Our target is an addiction module toxin of the HicA family: MPKPIKLQIVIRVLQEKGFFFVSQKGSHAKFKKDGKPTRVVIVKMSKKEIPFGTFRSILFLSGLKEGDFIGKK

Our starting binder is an antibody Fv: VH: QVQLQESGPGLVKPSETLSLTCTVSGGSMSFAYNSWVRQPPGKGLEWIGYIFFGGFTKYNPSLKSRLTISVDMSKSQFSLTLSSATAADTAVYYCARQEFKGERLVIAYWGQGTLVTVSS VL: DIVMTQSPLSLPVTPGEPASISCRSSQSLVSKEGNSDLAWYLQKPGQSPQLLIYLGKKRASGVPDRFSGSGSGTDFTLKISRVEAEDVGVYYCMQHKSFPYTFGQGTRLEIK

Predicted complex (target, then binder):
């Protein structure tokens, strides 16, 4: 499913899954989730939608699955 | 520096909706946990809930069924509504801003507080 | 909910003397990294609360070094090495480990 995903959805789902916004530098926001391992995800905030390639990086870094984001509003 | 100011009616009738607004100045509402805390007169503090950019909310379970926190980014404001008010909702209401300090989310900034009385 | 219990509830002190306030949680506040998910706030008369200590022992910006936090697990202490008149108010501990965040009932510090 190579559609872009809305930035708002990505940010909301990350937090629903236990990530907290910790800081922002320029257009990049850092989200962190404590655990084993501790996970850090950087989200570029410059556009309302996130390209599929960037979304795949978010999935990898967060440890979440695409299904965690599908169907979210 | 970030400043928070509560506004809204000081008197609410029982069974009606308690409604407050917090205006944020001196900083952005983006990427902050915009929060509410209350303090019944002469008593301790109770965390109500927060809202984050993108619409993520967390509510105190004791209030969740009556509680809505919302944000208006264009006005730099966030709001609290608490339906079906009772005398137990009489309190000083603080808006607040939770931020990461070190490795934890803490309440870093507080508004001045506004008393809301629920009375006939 | 995690219950936070403070003692004493009222603490009269003489200026220049130390003060100690206890906070106990119904559950451990220690993270896997060894931090304490506990903060201390001071509410001066007629004012809103202000952050004093976070992560159990770290002083917030601008807080004098006469304030210190210690403890771990379920038992925490706020100490004031030398009380000053400006320290009057109600002290609250707060846990931020689990939703909902909860506060102790407060300790009123007063000058004798």
């Amino acid at each position: 499913m190579p559609k872009p995903i809305k930035l708002q959805i990505v940010i909301r789902v990350l937090q629903e899954k236990g990530f907290f916004f910790v800081s922002q530098k320029g257009s990049h926001a850092k989200f962190k989730k404590d655990g084993k391992p501790t996970r850090v995800v950087i989200v570029k905030m410059s556009k309302k939608e996130i390209p599929f390639g960037t979304f795949r990086s978010i999935l990898f870094l967060s440890g979440l699955k695409e299904g965690d984001f599908i169907g979210k509003k | 520096q970030v400043q928070l100011q509560e506004s809204g009616p000081g008197l609410v009738k029982p069974s009606e909706t308690l409604s407050l607004t917090c205006t944020v100045s001196g900083g952005s509402m983006s990427f902050a946990y915009n929060s509410w805390v209350r303090q019944p007169p002469g008593k301790g503090l109770e965390w109500i809930g927060y809202i984050f950019f993108g619409g993520f909310t967390k509510y105190n379970p004791s209030l969740k069924s009556r509680l809505t926190i919302s944000v208006d980014m264009s006005k730099s404001q966030f709001s609290l509504t608490l339906s079906s008010a009772t005398a137990a909702d009489t309190a000083v209401y603080y808006c607040a801003r939770q931020e990461f300090k070190g490795e934890r989310l803490v309440i870093a900034y507080w508004g001045q507080g506004t008393l809301v009385t629920v009375s006939s | 909910d995690i219950v936070m219990t403070q003692s004493p509830l009222s603490l009269p002190v003489t200026p220049g003397e130390p003060a100690s306030i206890s906070c106990r949680s119904s559950q451990s506040l220690v993270s896997k990294e060894g931090n304490s998910d506990l903060a201390w706030y001071l509410q001066k008369p007629g004012q809103s609360p202000q952050l004093l200590i976070y992560l159990g022992k770290k002083r917030a910006s601008g807080v004098p070094d006469r304030f210190s936090g210690s403890g771990s697990g379920t038992d925490f202490t706020l100490k004031i090495s030398r009380v000053e008149a400006e320290d009057v108010g109600v002290y609250y501990c707060m846990q931020h480990k689990s939703f909902p965040y909860t506060f102790g009932q407060g300790t009123r510090l007063e000058i004798k």

The site spans strand residues of the target (F20, F21, V22, Q24, A29, K32), a stretch of helix (R12, Q15, E16) and loop residues (D34, G35, K36, T38, M45). Binder residues carry the label VH or VL and are numbered sequentially along each chain. Every structure and outcome here is computed, and none comes from a measurement.

## Round 1: VH F56→Y

We begin by adding a hydroxyl to VH F56 in CDR-H2. The starting design, our first baseline, cannot be placed reliably on the target, so its contacts are unknown.

The predicted affinity is essentially flat, and we keep the phenylalanine. The tyrosine lies against target Q15 and E16, with no evident benefit.

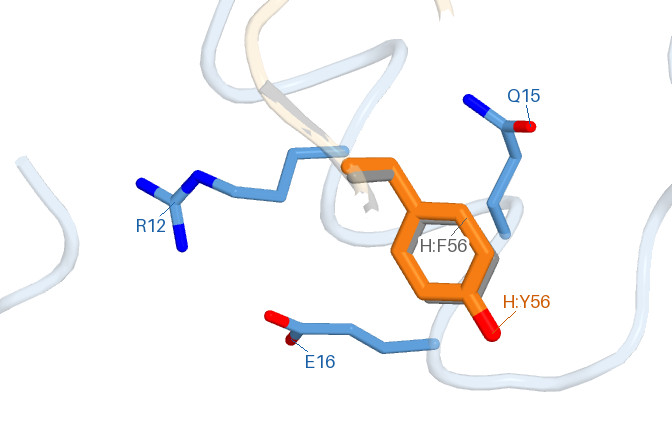
VH F56→Y, with the old side chain in gray, the new one in orange, and target R12, Q15 and E16 in blue. In every panel, a dashed line is a polar contact in that particular model; a bond that most other predictions lack is treated as absent in the text.

## Round 2: VH F56→L

Now the same ring, its partners still unknown, gives way to leucine.

Against the baseline, this is predicted to make a poorer binder. The variant has no dependable pose either, so we can only suspect that the position prefers an aromatic ring.

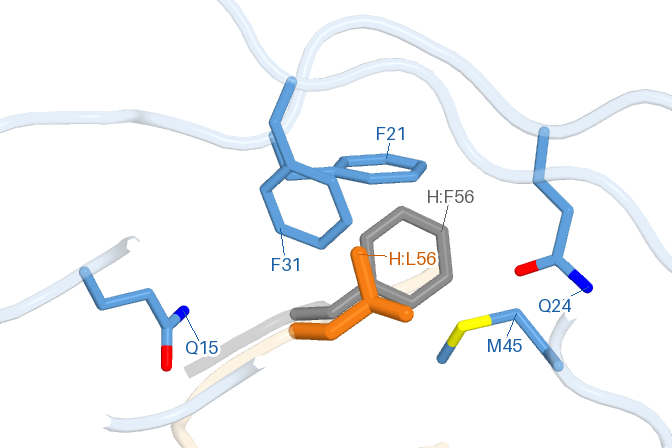
VH F56→L with target Q15, F21, Q24, F31 and M45, the old binder overlaid on the new pose.

## Round 3: VH Y50→I

Staying in CDR-H2, we replace VH Y50, whose contacts we cannot assign, with the branched, nonpolar isoleucine.

Under this replacement, modelled binding is worse. Placement remains uncertain, and the cost could come from losing the ring, the hydroxyl or both.

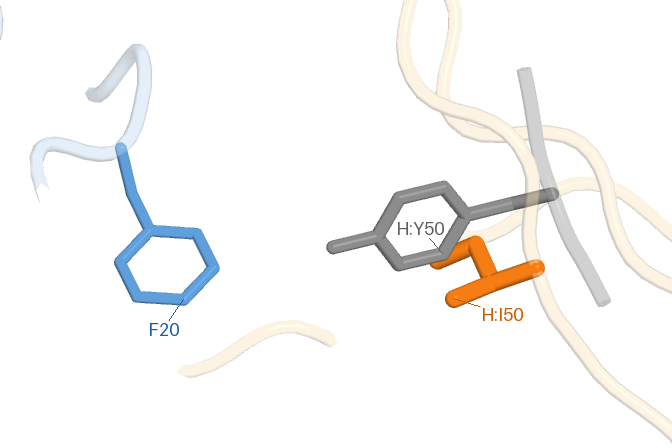
VH Y50→I with target F20.

## Round 4: VH Y33→S

In CDR-H1, VH Y33, also without known partners, shrinks to serine.

The predicted complex seems more loosely bound. We have no trustworthy contacts to read, but a hydroxyl on a short side chain apparently cannot stand in for tyrosine.

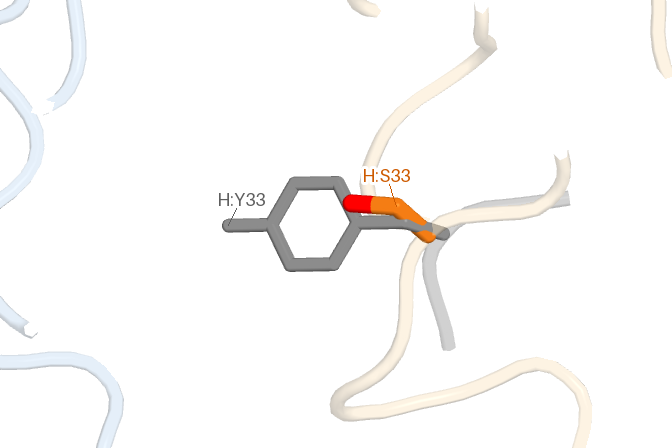
VH Y33→S, the old binder overlaid on the new pose, with no target residue near enough to draw.

## Round 5: VH Y50→N

Back at VH Y50, still with no view of its contacts, we try the small, polar asparagine.

Predicted affinity goes down, and no clear pose emerges. The ability to form hydrogen bonds seems insufficient here.

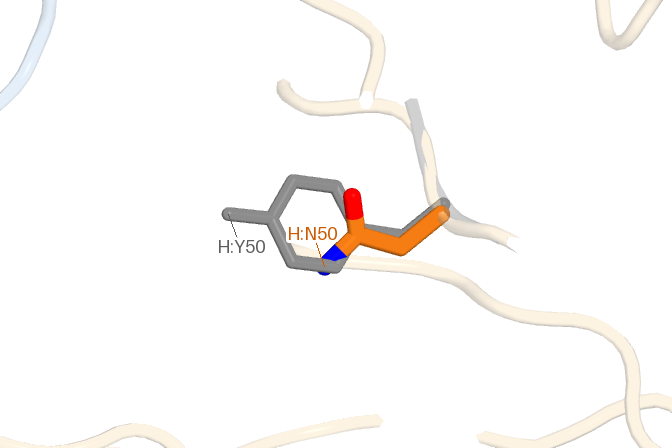
VH Y50→N, the old binder overlaid on the new pose, with no target residue within drawing range.

## Round 6: VH Y50→M

From the same unplaced baseline, VH Y50 becomes methionine, which is hydrophobic and flexible.

We get what is predicted to be a poorer binder, again with uncertain placement. Branched, polar and flexible side chains all fall short, which suggests that the tyrosine's shape matters.

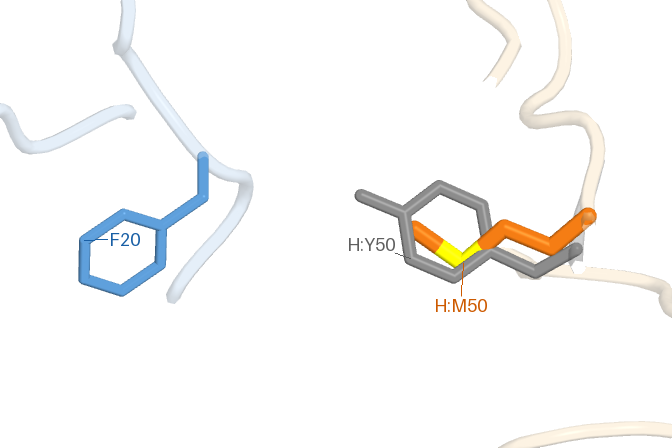
VH Y50→M with target F20.

## Round 7: VH F52→L

Next, VH F52 in CDR-H2, whose partners are likewise unresolved, becomes leucine.

Computed binding is worse, so the starting design remains our baseline. Leucine may offer too little flat surface, though we have no reliable pose to check.

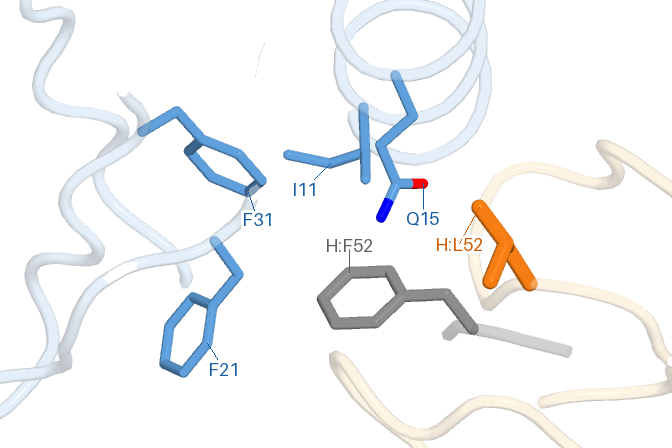
VH F52→L with target I11, Q15, F21 and F31.

## Round 8: VL K32→S

We cross to CDR-L1 and exchange the long, positive VL K32, with no assignable contacts, for serine.

The modelled complex seems more tightly bound, and this becomes the baseline. We can now read an interface. VL S32 hydrogen-bonds to target D34 through both backbone and side chain, bonds to the backbone of target G35, and rests against target G35 and K36. A short polar residue probably lets these two loops approach closely.

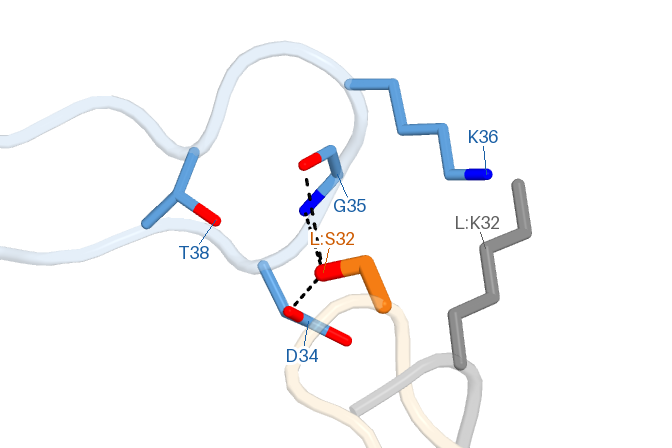
VL K32→S with target D34, G35, K36 and T38.

## Round 9: VH F56→Y

On the new baseline, VH F56 leans on target Q15 and E16, and we try tyrosine again.

Predicted affinity is about level, so the baseline stands. Tyrosine meets the same residues, suggesting that the shared ring does the work.

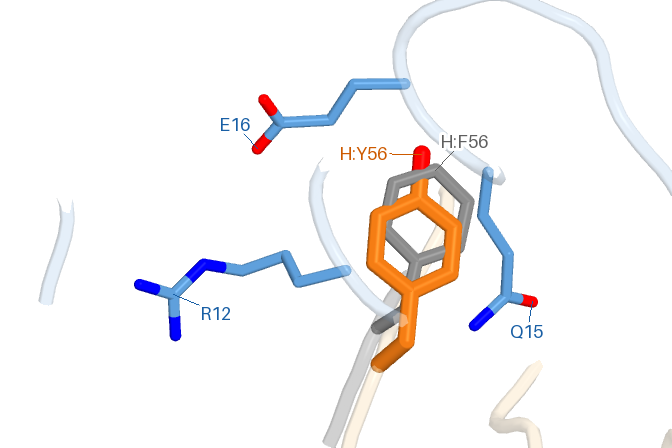
VH F56→Y with target R12, Q15 and E16.

## Round 10: VH R104→H

In CDR-H3, VH R104 lies against target D34 and forms a salt bridge with it. We replace it with histidine, which is shorter and mostly neutral.

Against the baseline, this is predicted to give a better binder, and we carry it forward. The histidine contacts target F20, while neighbouring VH E103 comes against target D34. A compact ring may fit well enough here to outweigh the salt bridge, since exposed charge pairs often contribute little.

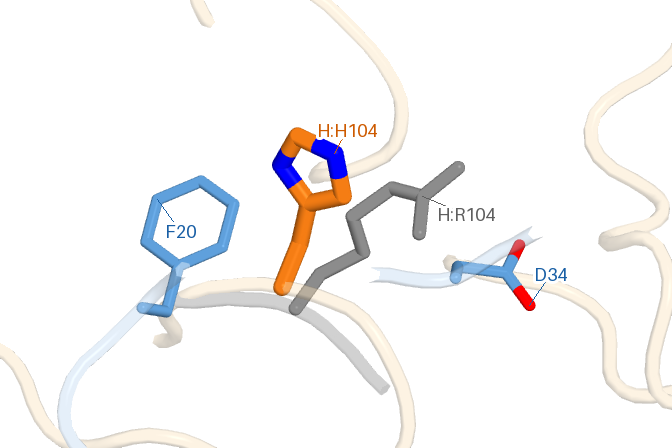
VH R104→H with target F20 and D34.

## Round 11: VH L105→Y

Next door, VH L105 sits against target F20. We enlarge it to tyrosine.

Under this replacement, predicted binding is worse, and leucine stays. The tyrosine leaves target F20 for F21, touching it and hydrogen-bonding to its backbone. VH Y33 gains a hydrogen bond to target Q15, but VH F100 loses target K32, and VL D37 replaces VH E103 as an acid near target D34. The new hydrogen bonds apparently do not repay the disturbed packing.

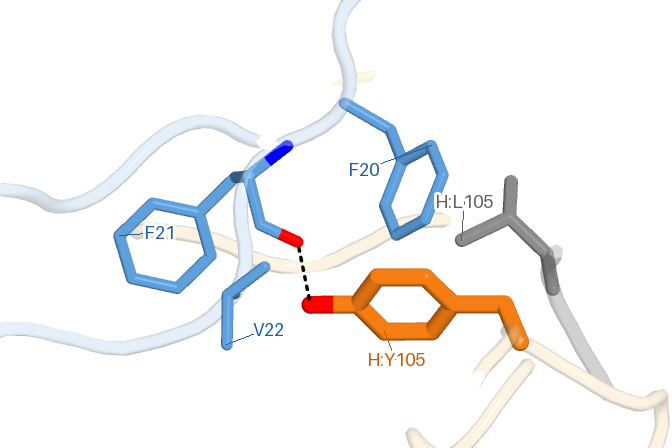
VH L105→Y with target F20, F21 and V22.

## Round 12: VL Y101→E

VL Y101, in CDR-L3, only grazes target F20. Here it becomes glutamate.

The computed complex seems more loosely bound, so we keep the tyrosine. Glutamate finds no lasting target contact. VH Y33, VH F52 and VH F53 gain contacts with target Q15, F31 and I11 respectively, while VH F100 loses target K32 and VH E103 leaves target D34. Perhaps the tyrosine supports the arrangement of the binding loops.

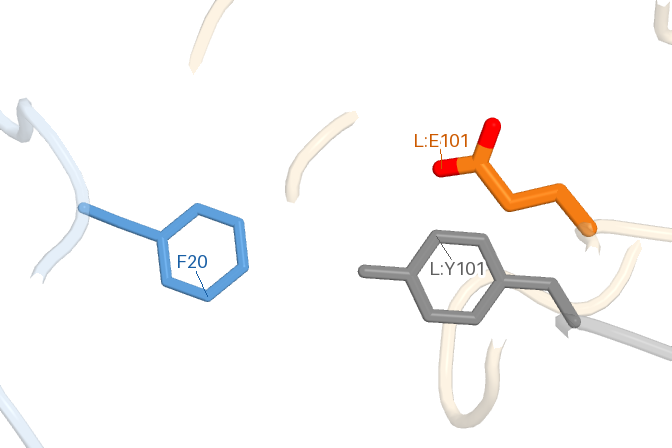
VL Y101→E with target F20.

## Round 13: VH Y50→R

We can now see that VH Y50 just brushes target F20. We put arginine there.

Predicted affinity falls sharply, the pose becomes unreliable, and we discard the replacement. As with the earlier changes here, losing the ring may unsettle the binding surface, and a partly buried charge could add to the cost.

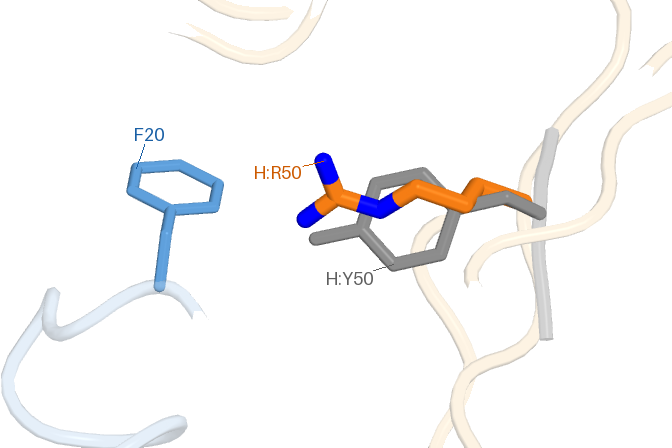
VH Y50→R with target F20, the variant overlaid on the earlier design's pose.

## Round 14: VH F100→I

VH F100, in CDR-H3, touches target F20, V22 and K32. We trade its ring for isoleucine.

The prediction is a better binder, which becomes our baseline. Isoleucine keeps target F20 and V22 and lets go of target K32. VH H104 moves from target F20 to touch and hydrogen-bond with target D34, although VL D37 also comes near that like charge. The smaller side chain may suit the hydrophobic patch and let the loop settle.

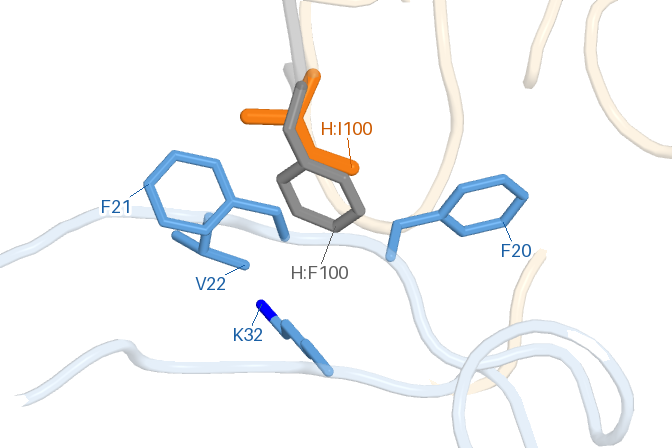
VH F100→I with target F20, F21, V22 and K32.

## Round 15: VH F56→Y

With CDR-H3 altered, VH F56 still rests on target Q15 and E16, and we revisit tyrosine.

Modelled binding is practically unaffected, and phenylalanine stays. The contacts are the same, so the hydroxyl again seems to add nothing.

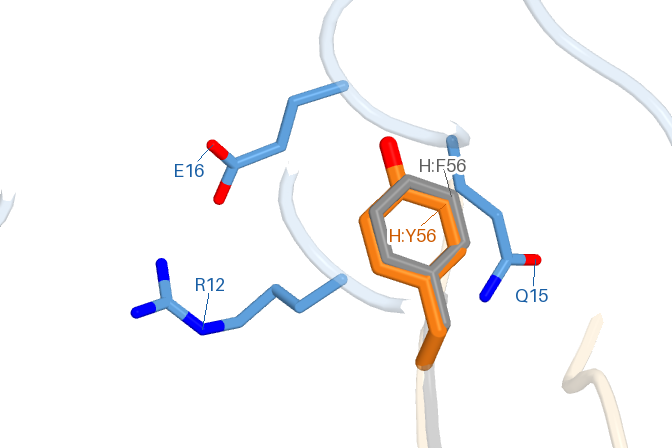
VH F56→Y with target R12, Q15 and E16.

## Round 16: VL S32→R

VL S32 now hydrogen-bonds to target D34, T38 and the backbone of G35, which it also rests against. We replace it with arginine.

The predicted complex seems far more loosely bound, so serine stays. Arginine lies along target D34, G35 and K36 and keeps the bond from its own backbone to target D34. The serine's side-chain bonds vanish, however, as does a salt bridge from VL K97 to target D34. Like the original lysine, arginine is probably too long for this close fit.

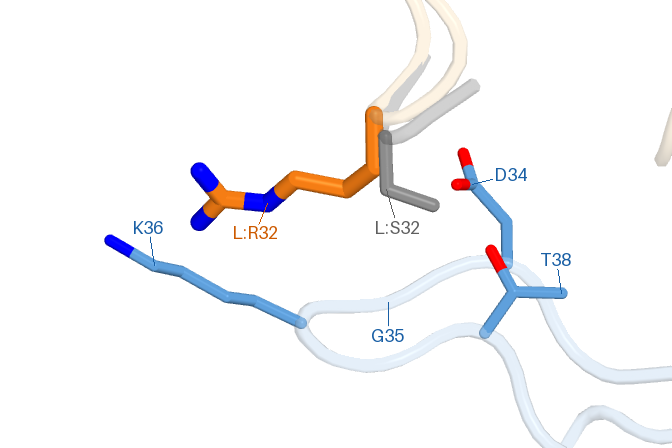
VL S32→R with target D34, G35, K36 and T38.

## Round 17: VH S30→R

VH S30, in CDR-H1, has no consistent contact with the target. It too becomes arginine.

Predicted affinity hardly moves, and the baseline is retained. Arginine finds no stable partner either, presumably because it faces solvent.

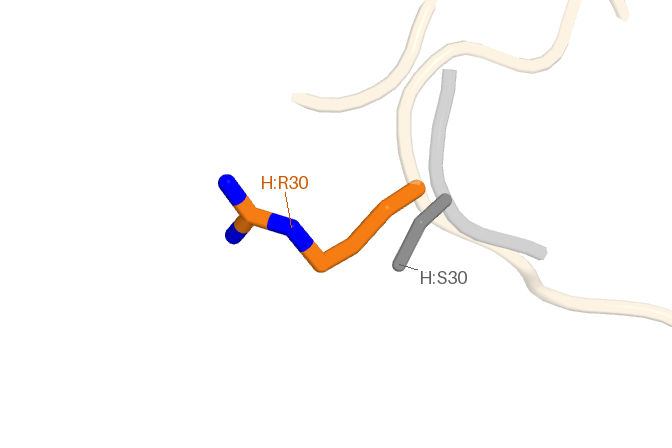
VH S30→R, with no target residue close enough to show.

## Round 18: VH F52→L

VH F52 now sits against target Q15 and F21, and we try leucine in this setting.

Against the baseline, this is predicted to make a much poorer binder, and we keep the phenylalanine. The variant cannot be placed with confidence. Leucine has lost on both backgrounds, so the broad ring probably helps seat the binder between helix and strand.

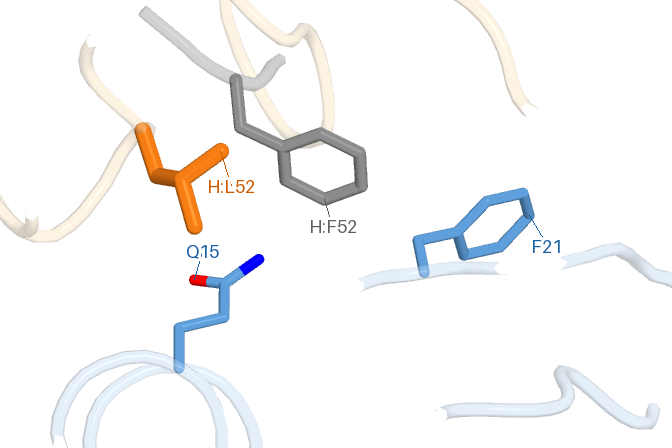
VH F52→L with target Q15 and F21.

## What this target wants

The best design overall carries VL K32→S + VH R104→H + VH F100→I: VH: QVQLQESGPGLVKPSETLSLTCTVSGGSMSFAYNSWVRQPPGKGLEWIGYIFFGGFTKYNPSLKSRLTISVDMSKSQFSLTLSSATAADTAVYYCARQEIKGEHLVIAYWGQGTLVTVSS VL: DIVMTQSPLSLPVTPGEPASISCRSSQSLVSSEGNSDLAWYLQKPGQSPQLLIYLGKKRASGVPDRFSGSGSGTDFTLKISRVEAEDVGVYYCMQHKSFPYTFGQGTRLEIK

It is predicted to bind far better than the starting design, with moderate confidence in the modelled interface.

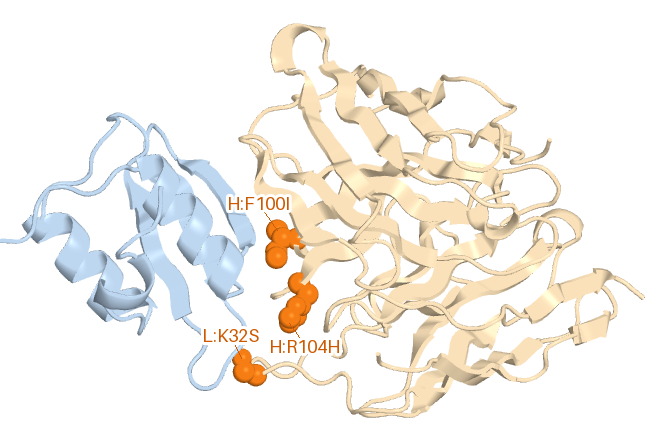
The whole final complex, with the target in pale blue, the binder in pale orange and the side chains changed from the start as orange spheres.

On the target's strands, the predictions favor hydrophobic side chains of the appropriate size. Aliphatic VH I100 covers target F20 and V22, with VH L105 and VL F99 also meeting target F20. Aromatic VH F31, VH Y33 and VH F52 gather around target F21, and VH Y33 bonds to its backbone. Against target Q15 and E16, VH position 56 can take phenylalanine or tyrosine.

At the target's D34 loop, they favor compact hydrogen-bonding residues, VL S32 and VH H104. Salt bridges from VL K97 to target D34 and from VL E33 to target K32 accompany them, though neither of those binder positions is varied here.

The predictions argue against long, positive side chains at VL position 32, aromatic bulk at VH positions 100 and 105, and removing the rings at VH positions 33, 52 and 56. They also favor keeping VH Y50 and VL Y101, which appear to matter despite making so little contact with the target.